The target is the BRCT domain of human DNA ligase 4.

Target sequence: KISNIFEDVEFCVMSGTDSQPKPDLENRIAEFGGYIVQNPGPDTYCVIAGSENIRVKNIILSNKHDVVKPAWLLECFKTKSFVPWQPRFM

Starting antibody Fv, numbered sequentially along each chain (H: heavy, L: light; target residues have no prefix): VH: QVQLVQSGAEVKKPGSSVKVSCKASGYTFTFGPISWVRQAPGQGLEWMGRINISRGTTNYAQKFQGRVTITADKSTSTAYMELSSLRSEDTAVYYCARPAPSIAYADVLAYWGQGTTVTVSS VL: QSVLTQPPSASGTPGQRVTISCSGSSSNIGDNSVNWYQQLPGTAPKLLIYDNNKRARGVPDRFSGSKSGTSASLAISGLQSEDEADYYCAAWDYDLDSYVFGGGIKLTVL

All structures and binding effects here are computed predictions, not measurements.

## Trial 1: H:Gly32 and H:Arg55

Changing H:Gly32 to Arg and H:Arg55 to Tyr leaves the modelled interaction about the same. In CDR-H2, the tyrosine still rests against the target's Asp43 but cannot replace arginine's salt bridge to Asp8, and H:Ser54 loses its hydrogen bond to Asp8 too. The new arginine in CDR-H1 lies against Tyr35, which may compensate. The starting design remains the template, the best design so far and the base for further edits.

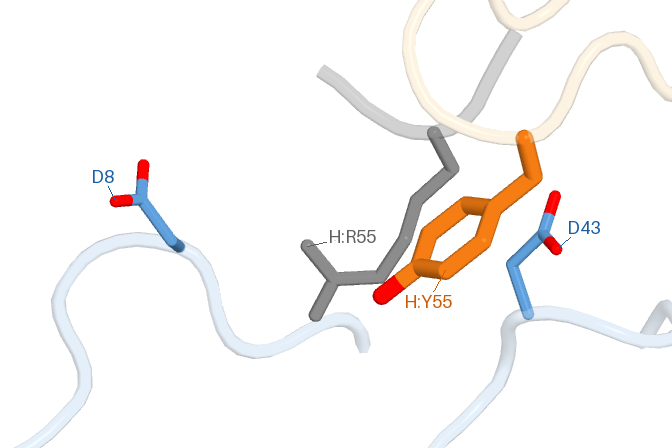
H:Arg55 to Tyr beside Asp8 and Asp43, with the old side chain gray, the new one orange and target residues blue. Here and below, any dashes link polar atoms that lie close in one sampled model; only those that persist from model to model count as bonds in the text.

## Trial 2: H:Ser54 and H:Arg55

The predicted effect of H:Ser54 to His with H:Arg55 to Lys is probably negative. Histidine touches Asp8 without serine's hydrogen bond. Lysine keeps the positive charge and the Asp43 contact, yet loses the salt bridge to Asp8 and the hydrogen bond to its backbone. Conserving charge need not conserve geometry, and the template stays.

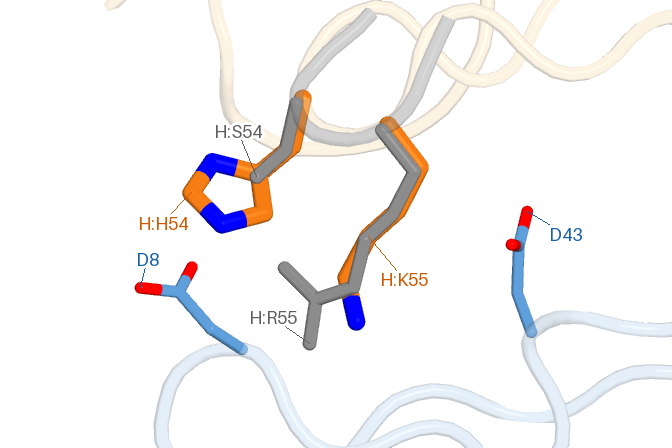
H:Ser54 to His and H:Arg55 to Lys, with Asp8 and Asp43.

## Trial 3: H:Ser54, H:Arg98 and L:Trp92

Together, H:Ser54 to His, H:Arg98 to Tyr and L:Trp92 to Val have a roughly neutral predicted effect and are not kept. Neither new heavy-chain residue steadily contacts the target, and H:Arg55 switches its salt bridge from Asp8 to Asp43. In CDR-L3, valine gives up tryptophan's contacts with Asn39 but still reaches Gln38, suggesting that the large ring is dispensable.

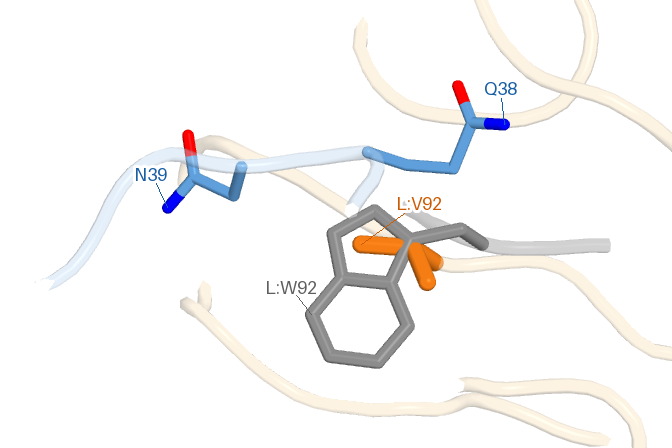
L:Trp92 to Val, with Gln38 and Asn39.

## Trial 4: L:Ser33, L:Trp92 and L:Tyr94

L:Ser33 to Tyr, L:Trp92 to Thr and L:Tyr94 to Ala are predicted to stabilize the complex greatly, and all enter the template. In CDR-L1, serine has no stable contact, whereas tyrosine lies against Lys22, Glu26 and Gln38 and hydrogen-bonds to Glu26. The smaller CDR-L3 residues lose their hydrogen bonds to Asn39, though threonine still touches Gln38.

Tyrosine suits this helical patch because its ring can cover the carbon stems of long side chains while its hydroxyl meets a carboxylate. That plausibly explains the gain, but no trial isolates it.

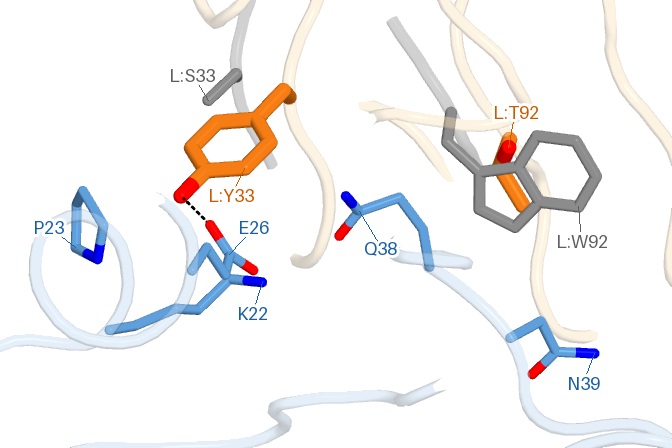
L:Ser33 to Tyr and L:Trp92 to Thr, with Lys22, Pro23, Glu26, Gln38 and Asn39.

## Trial 5: L:Asn32 and L:Asp97

With L:Asn32 to Trp and L:Asp97 to Gln, the modelled interaction gets much weaker, so both are dropped. The original residues hydrogen-bond to the target's Arg55 and Asn39, respectively. Now the pose shifts: tryptophan meets a patch including Cys12, Met14 and Ile59, and glutamine bonds to His65. Despite new salt bridges from H:Arg50, the move appears costly, perhaps because H:Asn52 and H:Thr57 lose their hydrogen bonds to Asp43.

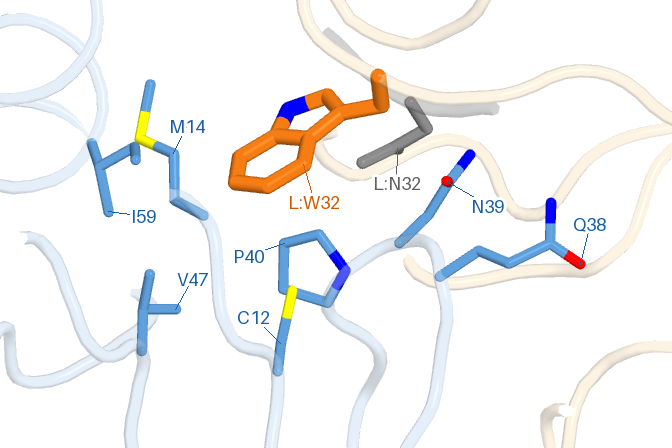
L:Asn32 to Trp, with the old binder overlaid on the new pose, near Cys12, Met14, Gln38, Asn39, Pro40, Val47 and Ile59.

## Trial 6: H:Tyr105, L:Thr92 and L:Ala94

H:Tyr105 to Thr, L:Thr92 to Trp and L:Ala94 to Tyr are predicted to destabilize the complex, and the template stands. In CDR-H3, threonine trades tyrosine's contacts with Glu26 and Ile36 for Gln38. The restored light-chain rings touch Gln38, Asn39 and the target's Arg55, which loses its hydrogen bond with L:Asn32. The cost could come from either chain.

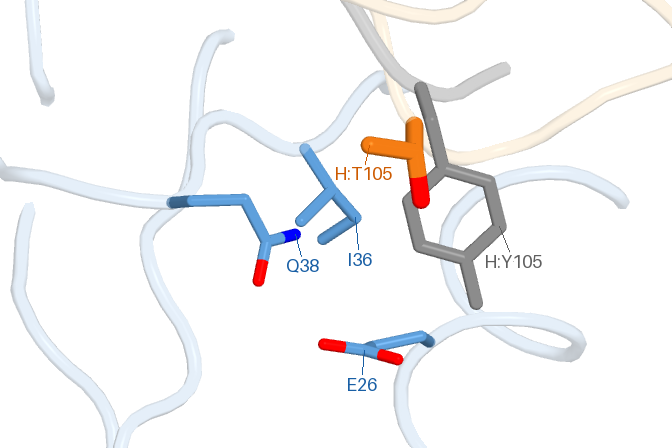
H:Tyr105 to Thr, with Glu26, Ile36 and Gln38.

## Trial 7: H:Ser54

H:Ser54 to Lys has a negative predicted effect and is set aside. Lysine replaces serine's hydrogen bond to Asp8 with a salt bridge, while H:Phe31 loses contact with Tyr35. Pairing opposite charges looks attractive, but it may not repay the cost of restraining a flexible side chain and stripping away its water.

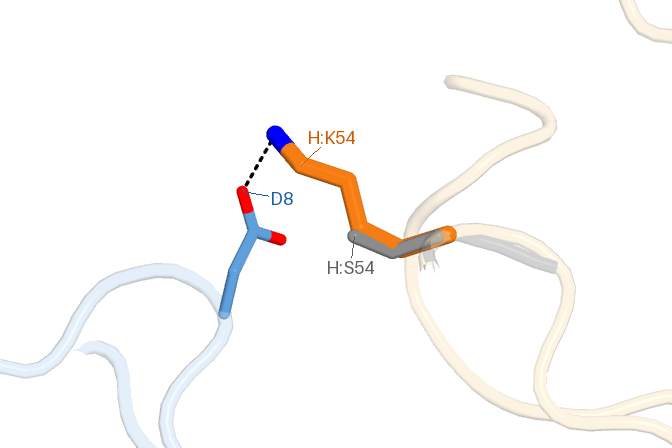
H:Ser54 to Lys, with Asp8.

## Trial 8: H:Thr57 and L:Asn32

After H:Thr57 to Asn and L:Asn32 to Leu, the modelled interaction gets slightly stronger, and both join the template. Asparagine preserves threonine's hydrogen bond to Asp43 and also reaches Pro42, although H:Asn52 loses its own bond to Asp43. Leucine gives up a hydrogen bond to the target's Arg55 and settles against Gln38. The added packing may narrowly outweigh these losses.

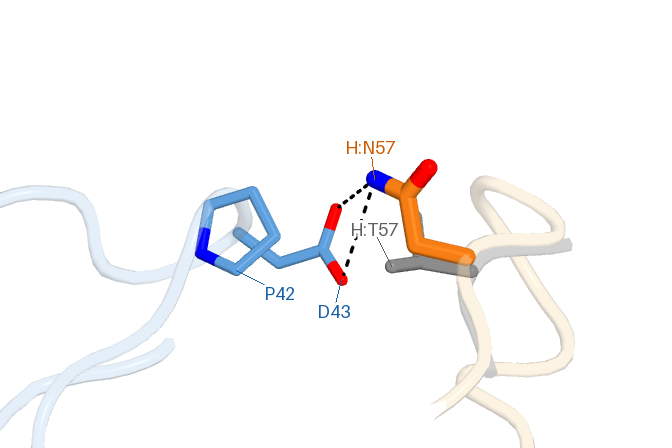
H:Thr57 to Asn, with Pro42 and Asp43.

## Trial 9: L:Asp31

L:Asp31 to Tyr is predicted to destabilize the complex severely, so aspartate stays. This CDR-L1 aspartate only grazes the target's Arg55, and the variant cannot be placed reliably, so contacts do not explain the result. A negative charge near that arginine may help, or the ring may not fit.

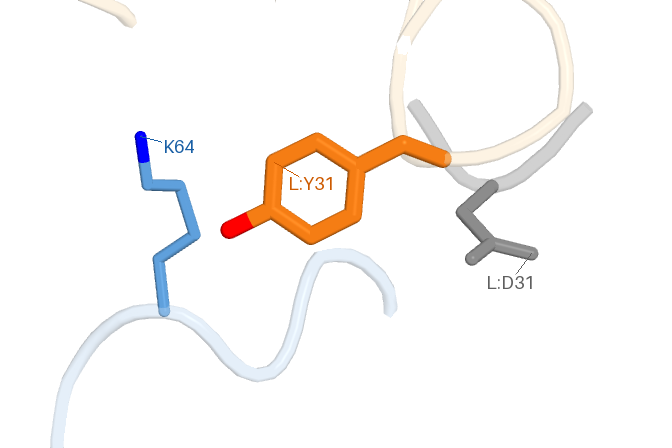
L:Asp31 to Tyr, with the old binder overlaid on the new pose and Lys64 drawn.

## Trial 10: H:Tyr105

For H:Tyr105 to Asn, the predicted effect is positive, and the template takes the edit. Asparagine leaves Glu26 and Ile36 to sit against Gln38. Nearby, H:Asp107 gains contact with Gln38 and a hydrogen bond to its backbone, so the smaller residue may let CDR-H3 settle more favorably. Threonine also reaches Gln38 in trial 6, but the accompanying edits obscure its own effect.

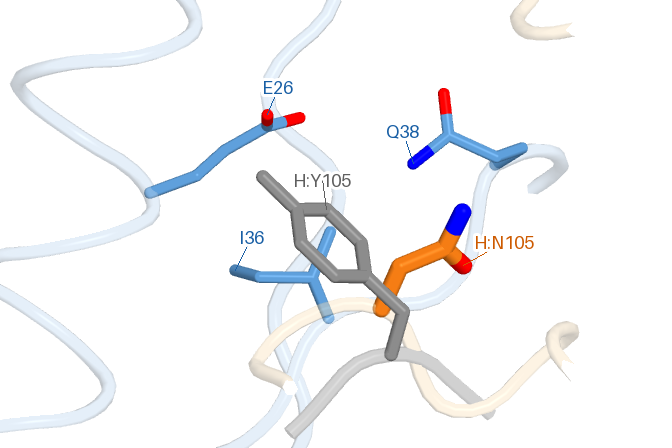
H:Tyr105 to Asn, with Glu26, Ile36 and Gln38.

## Trial 11: H:Ser54, H:Asn57 and H:Asp107

Combining H:Ser54 to His, H:Asn57 to Arg and H:Asp107 to Leu makes the modelled interaction far weaker, and none is kept. The original residues hydrogen-bond to Asp8, Asp43 and the Gln38 backbone, respectively. Disturbing both loops at once may be too much, but without a trustworthy pose for the variant, the cause remains uncertain.

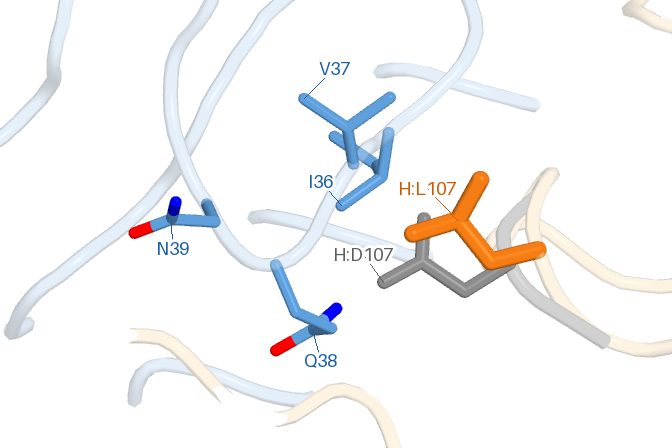
H:Asp107 to Leu, with Ile36, Val37, Gln38 and Asn39.

## Trial 12: H:Asn57

Reverting H:Asn57 to Thr leaves predicted stability essentially unchanged, and the template keeps asparagine. Threonine loses Pro42 but still hydrogen-bonds to Asp43, and H:Asn52 regains its bond there. Either small polar residue seems to serve.

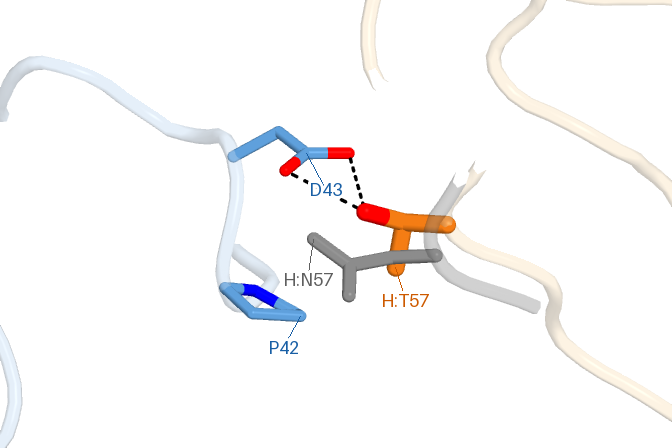
H:Asn57 to Thr, with Pro42 and Asp43.

## Trial 13: H:Asn52, H:Arg55 and L:Asp31

H:Asn52 to His, H:Arg55 to Lys and L:Asp31 to Glu make little predicted difference and are not carried forward. Histidine hydrogen-bonds to Glu10 where asparagine bonds to Tyr35, and glutamate touches the target's Arg55 more lightly than aspartate does. H:Lys55 and H:Ser54 no longer bond to Asp8, but H:Thr30 does, possibly offsetting the loss.

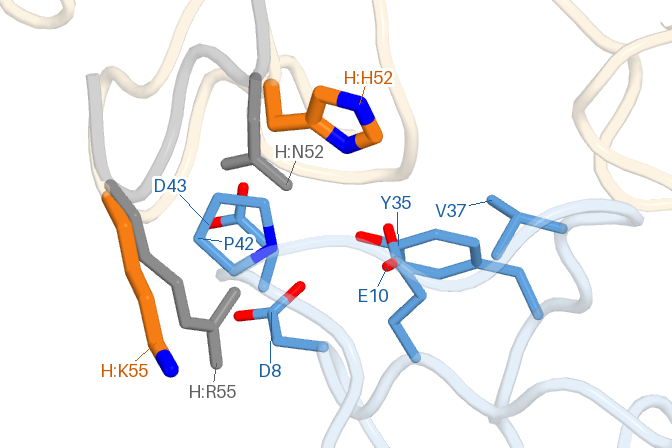
H:Asn52 to His and H:Arg55 to Lys, with Asp8, Glu10, Tyr35, Val37, Pro42 and Asp43.

## Trial 14: H:Asn57

H:Asn57 to Val is predicted to destabilize the complex and is dropped. Valine still touches Pro42 and Asp43, but its side chain cannot hydrogen-bond. Its neighbors lose their bonds to Asp8 while gaining others to Glu10 and Asp43. Since the similarly shaped threonine is tolerated, the missing polar group is the likely cause.

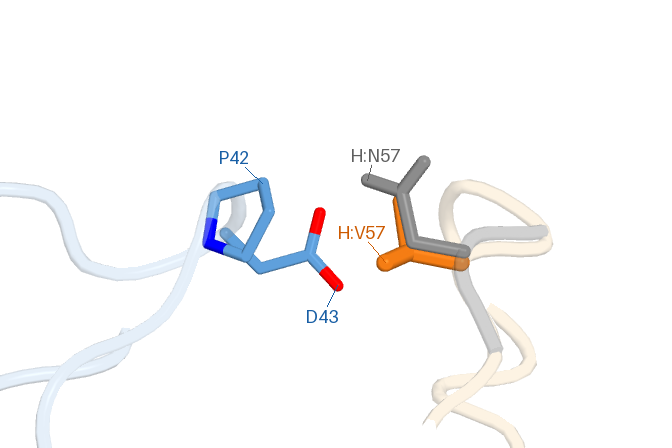
H:Asn57 to Val, with Pro42 and Asp43.

## What the target favors

The best design is the template from trial 10, predicted to form a far more stable complex than the start. It carries H:Thr57 to Asn, H:Tyr105 to Asn, L:Asn32 to Leu, L:Ser33 to Tyr, L:Trp92 to Thr and L:Tyr94 to Ala.

Final sequence: VH: QVQLVQSGAEVKKPGSSVKVSCKASGYTFTFGPISWVRQAPGQGLEWMGRINISRGNTNYAQKFQGRVTITADKSTSTAYMELSSLRSEDTAVYYCARPAPSIANADVLAYWGQGTTVTVSS VL: QSVLTQPPSASGTPGQRVTISCSGSSSNIGDLYVNWYQQLPGTAPKLLIYDNNKRARGVPDRFSGSKSGTSASLAISGLQSEDEADYYCAATDADLDSYVFGGGIKLTVL

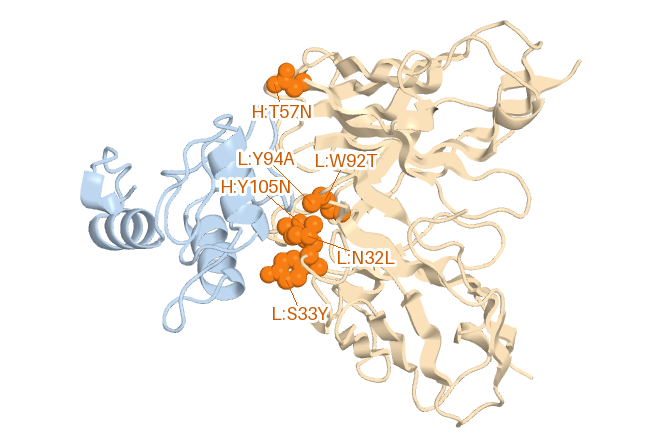
The final complex, with the target pale blue, the binder pale orange and side chains that differ from the start as orange spheres.

The predictions favor an interface built around Ile36 and Gln38. H:Ala104 and H:Ala106 pair backbone to backbone with Ile36, while H:Asn105, H:Asp107, L:Leu32 and L:Thr92 surround Gln38 with modestly sized side chains. Aromatic residues flank them: H:Phe31 meets Tyr35, and L:Tyr33, favored together with a trimmed CDR-L3, reaches Lys22 and Glu26.

At the acidic Asp8 and Asp43, the predictions favor small hydrogen-bond donors, namely H:Ser54 and either H:Asn57 or H:Thr57. H:Arg55 adds a salt bridge, though some combinations tolerate its loss.

They argue against H:Lys54, H:Val57 and especially L:Tyr31. Combinations that introduce bulk while removing L:Asp97 or H:Asp107, the hydrogen-bond partners of Asn39 and the Gln38 backbone, are also strongly disfavored.